Interviewer: The target is bacterial L-2,4-diaminobutyric acid acetyltransferase: MRAPVNSDAASIHRLIAECPPLDLNSLYAYLLLTEHHSHTCIAAGSGEFLDGFISAYFVPERPDVLFVWQVAVHPRARGRALARRMLDALLRRPATAGARYLETTVGQDNQASRKTFNSIAHSLSAPLIELPLFEPTLFGEQNHESEPLLRIGPFRAT

The starting binder is: MRRRLRRALRRFLRELRDSFESGRGEAILEYLMYMVEAVEEDDEDAYFVNAGGQQSEKARRLARAMRRLFRAMKRYSREEVEEAIEEEVQ

Predicted complex (target, then binder):
């Protein structure tokens, strides 16, 4: 597992495109992530065919909060705890040592992510709470569910 | 007997086609076989670990179809599931 570089952006974009039901952002968005946030991102796999990717960054106005945006595991690599292993590797990085909170958003139906975050909270001996964050009206469409925030913390990085 | 499985498969294939236009038959079959393997390992939660990024209505419909298909697959033997996949993916 490693921090991605700009030359990985195309491979990341391909990985996300092959991970329904994840939304695919523009290739440019992945270039920005690898340019500005490489040290808080994870790439798993070798060569041009990645098995996994995490995009994450420190929240600018809350510099002790590490926010996880996308966690992608290619279907061929699922069922092997790769998502958890990538999150563990991210939390062990020197670049994330300042984190006291780990945050993400999840949809109502994403129990796998909730289960993974619960397991991480337990291993960190830290509380996990769920808070409102993105209410449906913010998405501009009538049928979008809320996207609540999951927050683990406070903890100390190991 | 297989009505629930076939319905779930048809729904999934419809939603996938709307969301994932390249990589036709072989890519679809590959995704389905990976799902079959996840069901056999009884690891539904690990299969669906994808934090964030399911925000569009199309992505959310596909996610629901995938979850329904996964649950339907649990009700049948691997042979029955593979047969249904072969019939529907053609």
């Amino acid at each position: 597992m490693r921090a991605p570089v700009n030359s990985d952006a195309a491979s990341i974009h391909r990985l996300i495109a092959e991970c329904p039901p994840l939304d695919l952002n523009s290739l440019y968005a992945y270039l920005l992530l690898t340019e500005h946030h490489s040290h808080t991102c994870i790439a798993a796999g070798s060569g041009e065919f990645l098995d996994g990717f995490i995009s994450a960054y420190f929240v600018p106005e809350r510099p002790d909060v590490l926010f996880v945006w996308q966690v992608a595991v290619h279907p061929r690599a699922r069922g092997r705890a790769l998502a958890r292993r990538m999150l563990d590797a991210l939390l062990r990085r020197p670049a994330t040592a300042g984190a006291r909170y780990l945050e993400t958003t999840v949809g109502q139906d994403n129990q796998a992510s909730r289960k993974t975050f619960n397991s991480i909270a337990h291993s960190l001996s830290a509380p996990l709470i769920e808070l409102p964050l993105f209410e449906p009206t913010l998405f501009g469409e009538q049928n979008h569910e809320s996207e609540p925030l999951l927050r683990i913390g406070p903890f100390r990085a190991t | 007997m297989r009505r629930r499985l076939r319905r779930a498969l048809r729904r999934f294939l419809r939603e996938l086609r709307d969301s994932f236009e390249s990589g036709r038959g072989e890519a679809i079959l590959e995704y389905l076989m990976y799902m079959v393997e996840a069901v056999e390992e009884d690891d539904e939660d690990a299969y669906f670990v994808n934090a964030g990024g399911q925000q569009s209505e199309k992505a959310r419909r596909l996610a629901r179809a995938m979850r329904r298909l996964f649950r339907a697959m649990k009700r049948y033997s691997r042979e029955e599931v593979e047969e249904a996949i072969e019939e529907e993916v053609q």

Designer: All structures here are modelled, and the binding effects are predicted from them, not measured.

Interviewer: Can you help me understand how the binder mutations E41Q+V49H+L62Y affect recognition of the target?

Designer: Predicted recognition suffers. In the starting binder, V49 sits against target A83 and A112, L62 rests on target P20 and P21, and E41 grazes target G79. The variant has no reliable pose. Larger, more polar rings may fit those nonpolar patches poorly. The starting design remains the baseline.

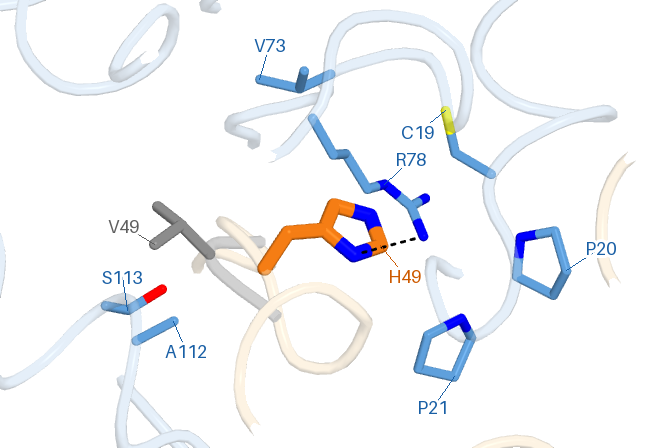
Binder V49H near target R78, A112 and S113, with the old side chain gray, the new one orange and target residues blue. The close-ups each come from a single predicted structure, whose polar contacts are dashed; the discussion ignores those that don't recur across predictions.

Interviewer: Is S19F+N50L+A51I expected to increase affinity?

Designer: Yes, an increase is expected. Binder S19 has no steady contact, whereas F19 lies against target P20 and P21. In the binder's loop, L50 keeps its contacts with target L22 and N110, adding packing on A72 and a backbone hydrogen bond to S113. Binder I51 retains the backbone pairing with target V71 and also touches S113. Burying more nonpolar surface plausibly outweighs losses such as binder R67's salt bridge to target D109. This becomes the baseline.

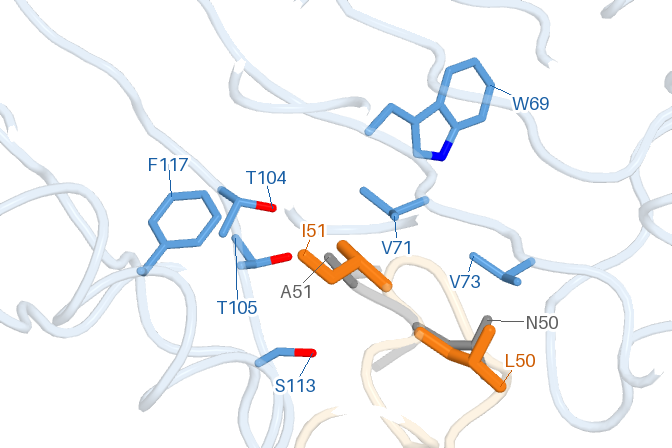
Binder N50L+A51I near target V71, S113 and F117.

Interviewer: Does E41I+D45M+R60Y do anything to binding at all?

Designer: Yes, it greatly weakens predicted binding. Binder D45 forms a salt bridge with target K115, R60 hydrogen-bonds to the target's N143 backbone, and E41 brushes target R80. Removing these charges may cost polar pairings, though the variant cannot be placed with confidence.

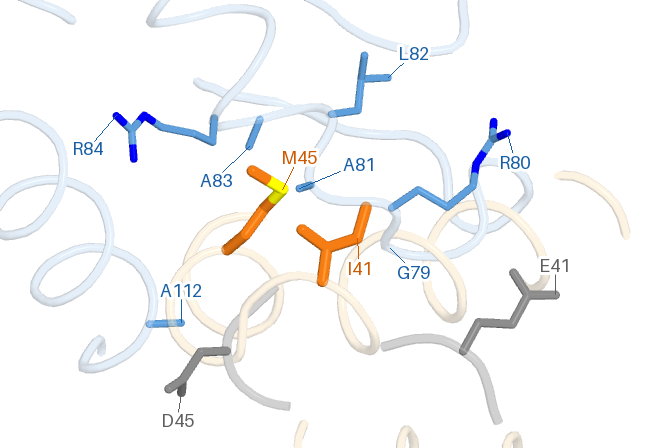
Binder D45M+E41I, overlaid on the baseline pose, near target R80, A83 and A112.

Interviewer: Characterise the binding outcome of F19Y+F20Y+V49A+Q54R.

Designer: Severely impaired binding is predicted, with no dependable pose. Both binder phenylalanines touch target P20, V49 contacts target A83, A112 and T116, and Q54 pairs backbones with target P21. Alanine could leave a gap and arginine could crowd the loop, but their effects cannot be separated from the tyrosines'.

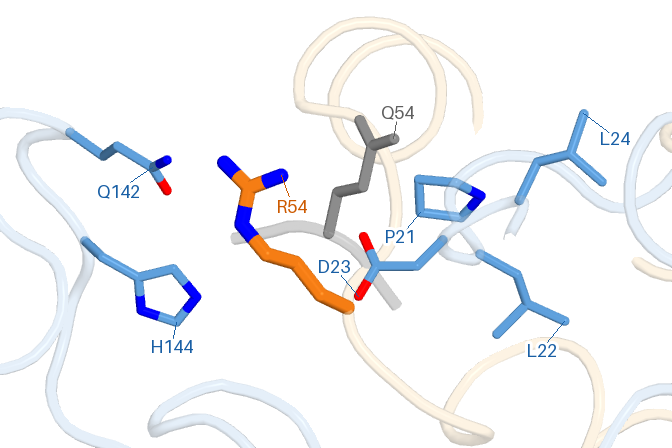
Binder Q54R, overlaid on the baseline pose, near target P21, D23 and H144.

Interviewer: I wonder what Y34V+D45M+Y47E+Q55M does to recognition.

Designer: Modelled recognition suffers badly. Binder Y34 covers target P75 and R76, D45 pairs with target K115, Q55 meets target H144, and Y47 skims target G79. Losing a broad ring and a salt bridge could explain it, although the new arrangement is uncertain.

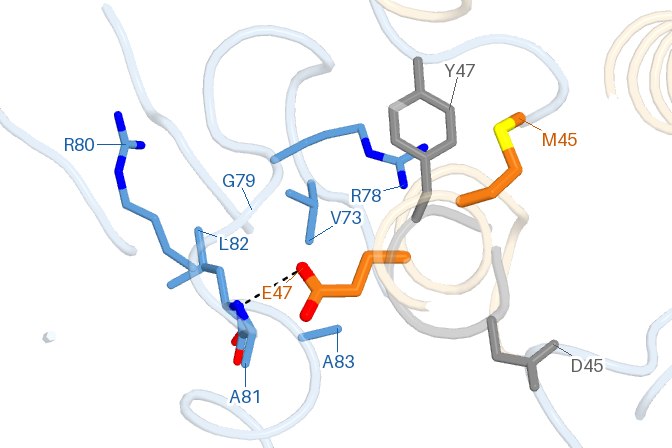
Binder Y47E+D45M near target R78, G79 and R80.

Interviewer: Should we expect higher affinity from Y47L+V49I+G53Y+Q55H?

Designer: No, a large decrease is expected. Binder G53 lightly touches target P21, L22 and D23, and glycine permits turns that tyrosine may not manage. The other mutations alter side chains beside target G79, A112 and H144. Without a trustworthy pose, the cause stays open.

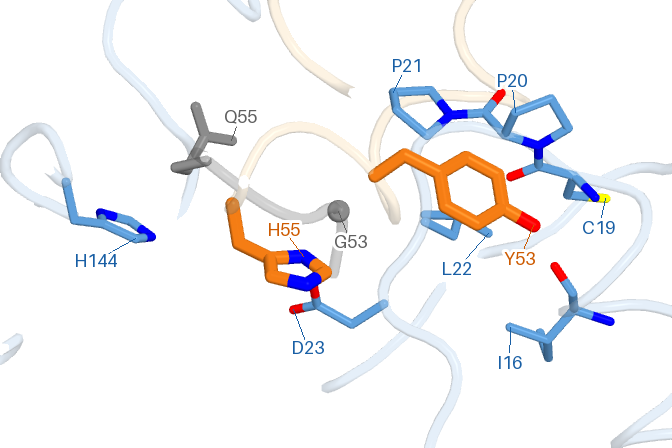
Binder Q55H+G53Y, overlaid on the baseline pose, near target P21, D23 and H144.

Interviewer: Does Q54E+A63V affect binding?

Designer: Yes, predicted binding weakens sharply, and no clear pose emerges. Both binder positions meet target P21, Q54 through its backbone and A63 through packing. Glutamate might be repelled by nearby target D23, or valine might be too bulky.

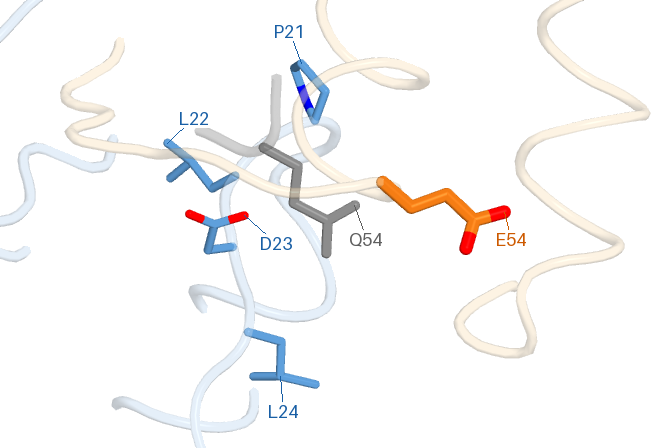
Binder Q54E, overlaid on the baseline pose, near target P21 and D23.

Interviewer: How would you characterise F20Y+Y34T+I51F?

Designer: Heavily impaired binding, by prediction. Binder F20 touches target P20, Y34 lies over target P75 and R76, and I51 fits against target V71 and S113. Threonine offers less surface, and a rigid phenyl ring may not fit where isoleucine does, but the variant's placement is unresolved.

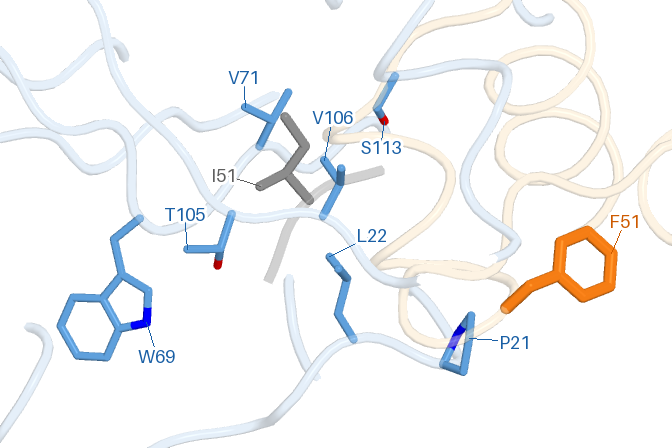
Binder I51F, overlaid on the baseline pose, near target W69, V71 and S113.

Interviewer: Help me understand the effect of A46K+A59V on recognition.

Designer: Predicted recognition suffers greatly, leaving no convincing pose. Binder A46 only grazes target G79 and A81, as binder A59 does target P21. Such light contacts don't explain the loss, though larger side chains may lack room.

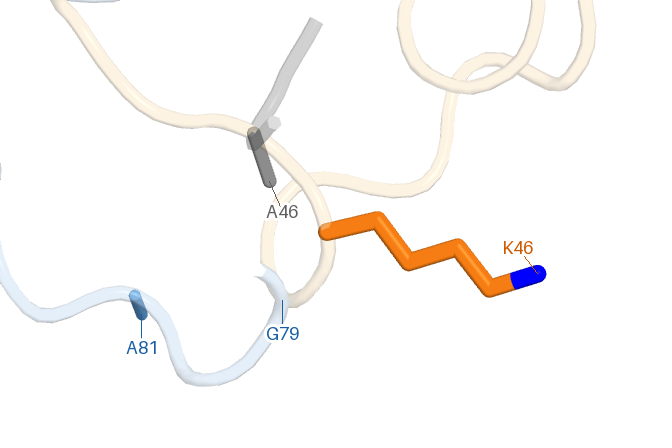
Binder A46K near target G79 and A81.

Interviewer: Is I51V+Q55V+A59M expected to raise affinity?

Designer: No, a steep drop is expected. Valine shortens the binder side chains that meet target V71, S113 and H144, while methionine adds bulk near target P21. Either lost packing or crowding is plausible, since the new geometry is uncertain.

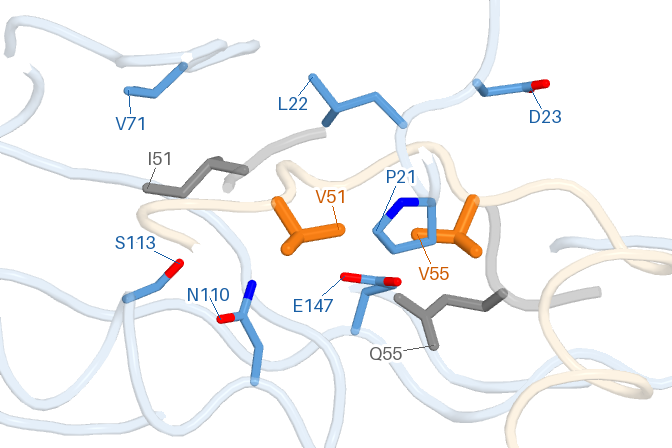
Binder I51V+Q55V near target V71, S113 and E147.

Interviewer: Does F19M+L50I+Q55P make any difference to binding?

Designer: Yes, computed binding is much weaker, with no settled pose. The binder loses its F19 ring against target P20 and P21, branches differently beside target L22 and A72, and gains a backbone constraint near target H144. Shape may therefore matter beyond hydrophobicity.

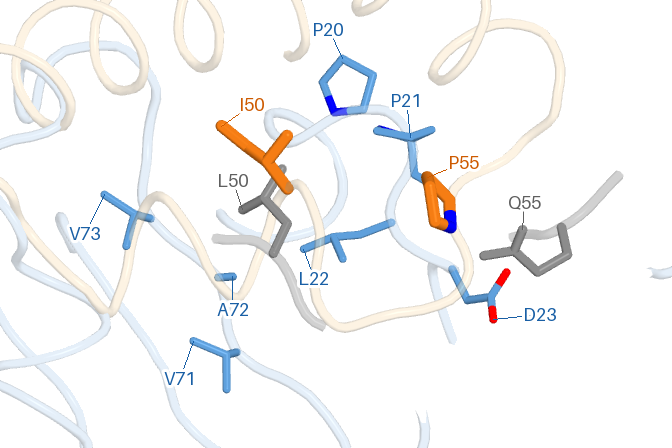
Binder L50I+Q55P, overlaid on the baseline pose, near target L22, D23 and A72.

Interviewer: Characterise the outcome of L50N+I51G.

Designer: Greatly impaired binding is predicted. Binder L50 and I51 pack against target L22, A72, V71 and S113. Their replacements could still make backbone hydrogen bonds, but less nonpolar bulk and more flexibility probably loosen the loop. The variant has no reliable pose to confirm that.

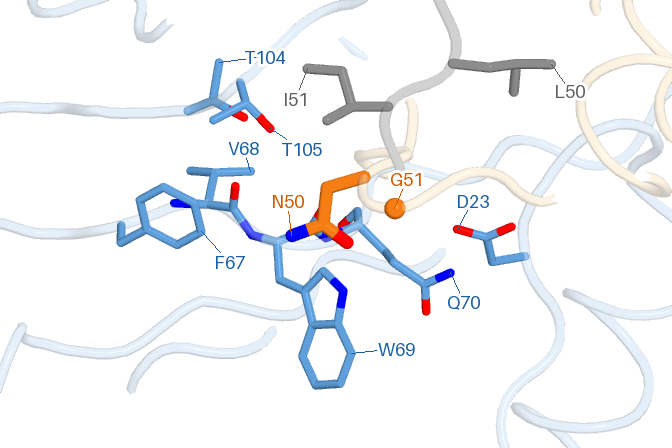
Binder L50N+I51G, overlaid on the baseline pose, near target D23, W69 and Q70.

Interviewer: I wonder how Y31F+V49A affects recognition.

Designer: Modelled recognition suffers severely, and the pose is uncertain. Binder Y31, against target P20 and P75, loses its hydroxyl, while V49 shrinks beside target A83, A112 and T116. Both trials containing V49A fare badly, suggesting that valine fills useful space, though neither isolates it.

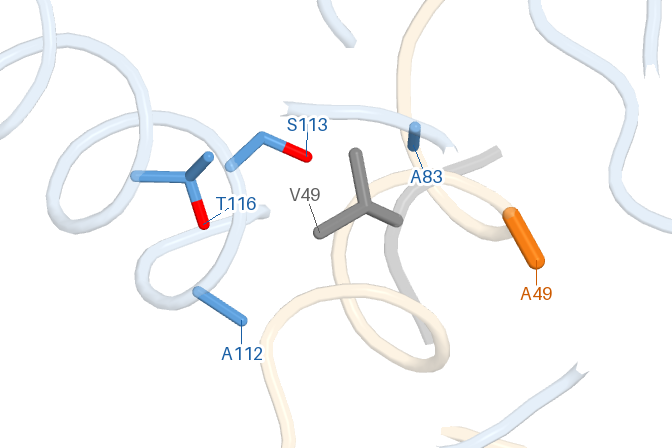
Binder V49A near target A83, A112 and T116.

Interviewer: Is E26M+D42E+Q55S+E57P expected to increase affinity?

Designer: Yes, an increase is expected. Binder positions 26 and 57 previously lack steady contacts; now M26 lies against target E18, H74 and P75, and P57 against target N143. Binder S55 trades packing on target H144 for backbone pairing with E145 and a hydrogen bond to E147, perhaps because a small side chain lets the chains approach. Binder position 42 loses its contact with target G79. Elsewhere, binder I51 reaches target V106 and F117, and binder R64 forms a salt bridge with target D109. All four mutations enter the baseline and share the credit.

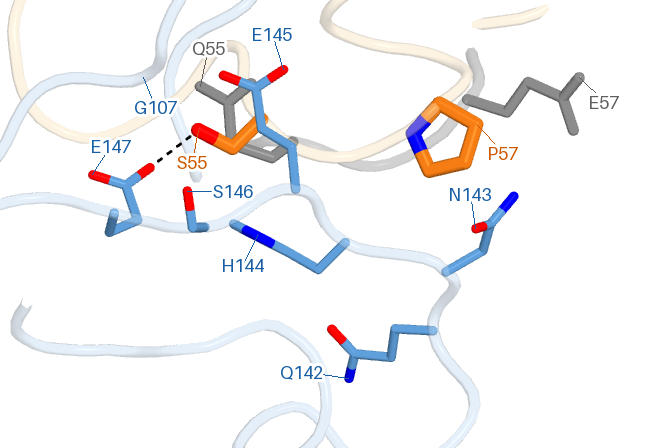
Binder Q55S+E57P near target N143, E145 and E147.

Interviewer: Does I51A+S55R+A59S do anything to binding?

Designer: Yes, it weakens predicted binding greatly. Binder A51 loses the backbone pairing with target V71 and the packing on V71, V106, S113 and F117. Binder R55 exchanges the bonds to target E145 and E147 for backbone hydrogen bonds to D23 and H144. Binder S59 gains hydrogen bonds to target P21 and D23, apparently too little to compensate.

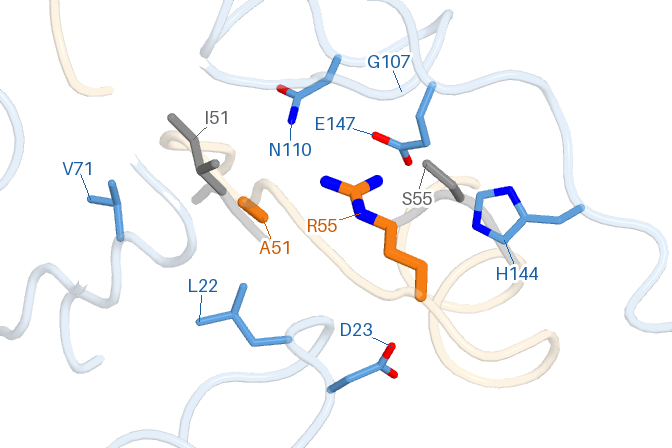
Binder I51A+S55R near target V71, H144 and E147.

Interviewer: Characterise the binding outcome of F20Y+S22G.

Designer: Improved binding is predicted. Binder Y20 keeps the ring against target P20 and adds a hydrogen bond to the target's A17 backbone, presumably through its hydroxyl. Binder position 22 has no steady contact either way, though glycine might ease the turn. Binder Y34 and M66 gain contacts with target H74 and P20 respectively, while I51 loses target V106. The earlier losses involving F20Y may thus reflect its companion mutations. This pair joins the baseline.

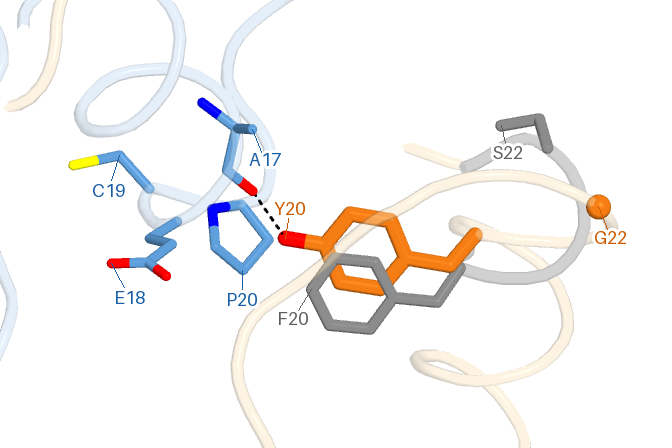
Binder F20Y+S22G near target A17 and P20.

Interviewer: Could you explain how G25N+Y31K+A59G affects recognition?

Designer: Predicted recognition suffers. Binder Y31 rests on target P75, whereas K31 meets target P20, and binder M26 loses its contacts with target E18, H74 and P75. The ring may help support that patch. Binder N25 gives up a faint contact with target A17, and G59 still only brushes target P21. The baseline stands.

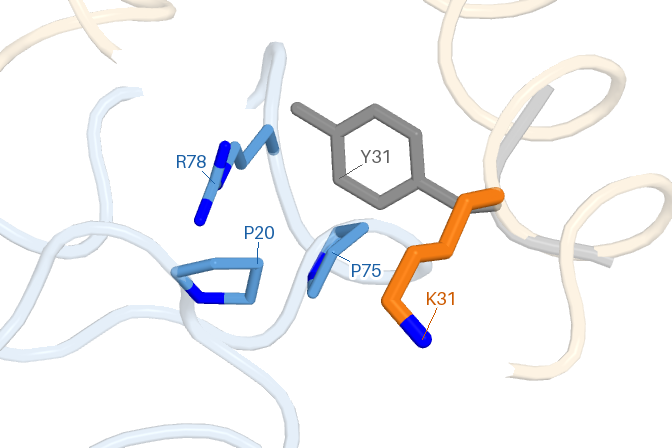
Binder Y31K near target P20, P75 and R78.

Interviewer: Which design is best overall?

Designer: The one carrying S19F+F20Y+S22G+E26M+D42E+N50L+A51I+Q55S+E57P, with a confidently modelled interface and far better predicted binding than the start: MRRRLRRALRRFLRELRDFYEGGRGMAILEYLMYMVEAVEEEDEDAYFVLIGGQSSPKARRLARAMRRLFRAMKRYSREEVEEAIEEEVQ

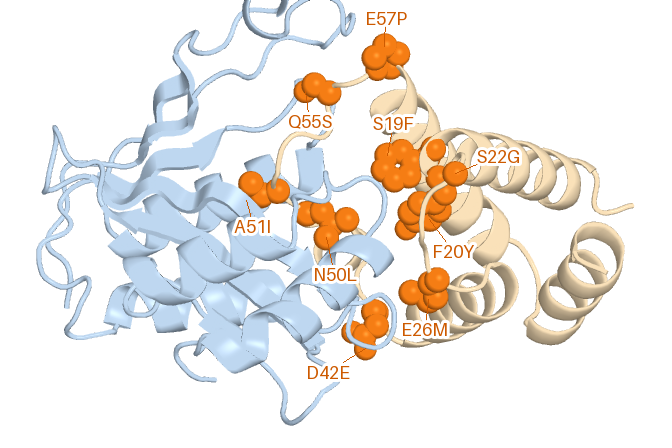
The final complex, with the target pale blue, the binder pale orange and side chains that differ from the start as orange spheres.

Interviewer: What does this target want from a binder?

Designer: The predictions favor a closely fitted nonpolar binder loop: V49 against target A83, A112 and T116, L50 against target L22 and A72, and I51 against target V71 and F117, secured by backbone hydrogen bonds. They favor covering the target's prolines, with binder rings F19 and Y20 around P20 and P21, and binder M26, Y31 and Y34 around P75.

Along the target's N143 to E147 loop, they favor a small polar S55 and a proline at 57 in the binder. Binder D45, R60 and R64 supply complementary charges for target K115, E145 and D109.

They disfavor combinations that shrink or reshape binder positions 49 to 51, remove the rings at 19, 31 or 34, neutralise D45, or enlarge small residues at 46, 53, 59 and 63. Because every trial combines mutations, each preference at a single position remains an inference.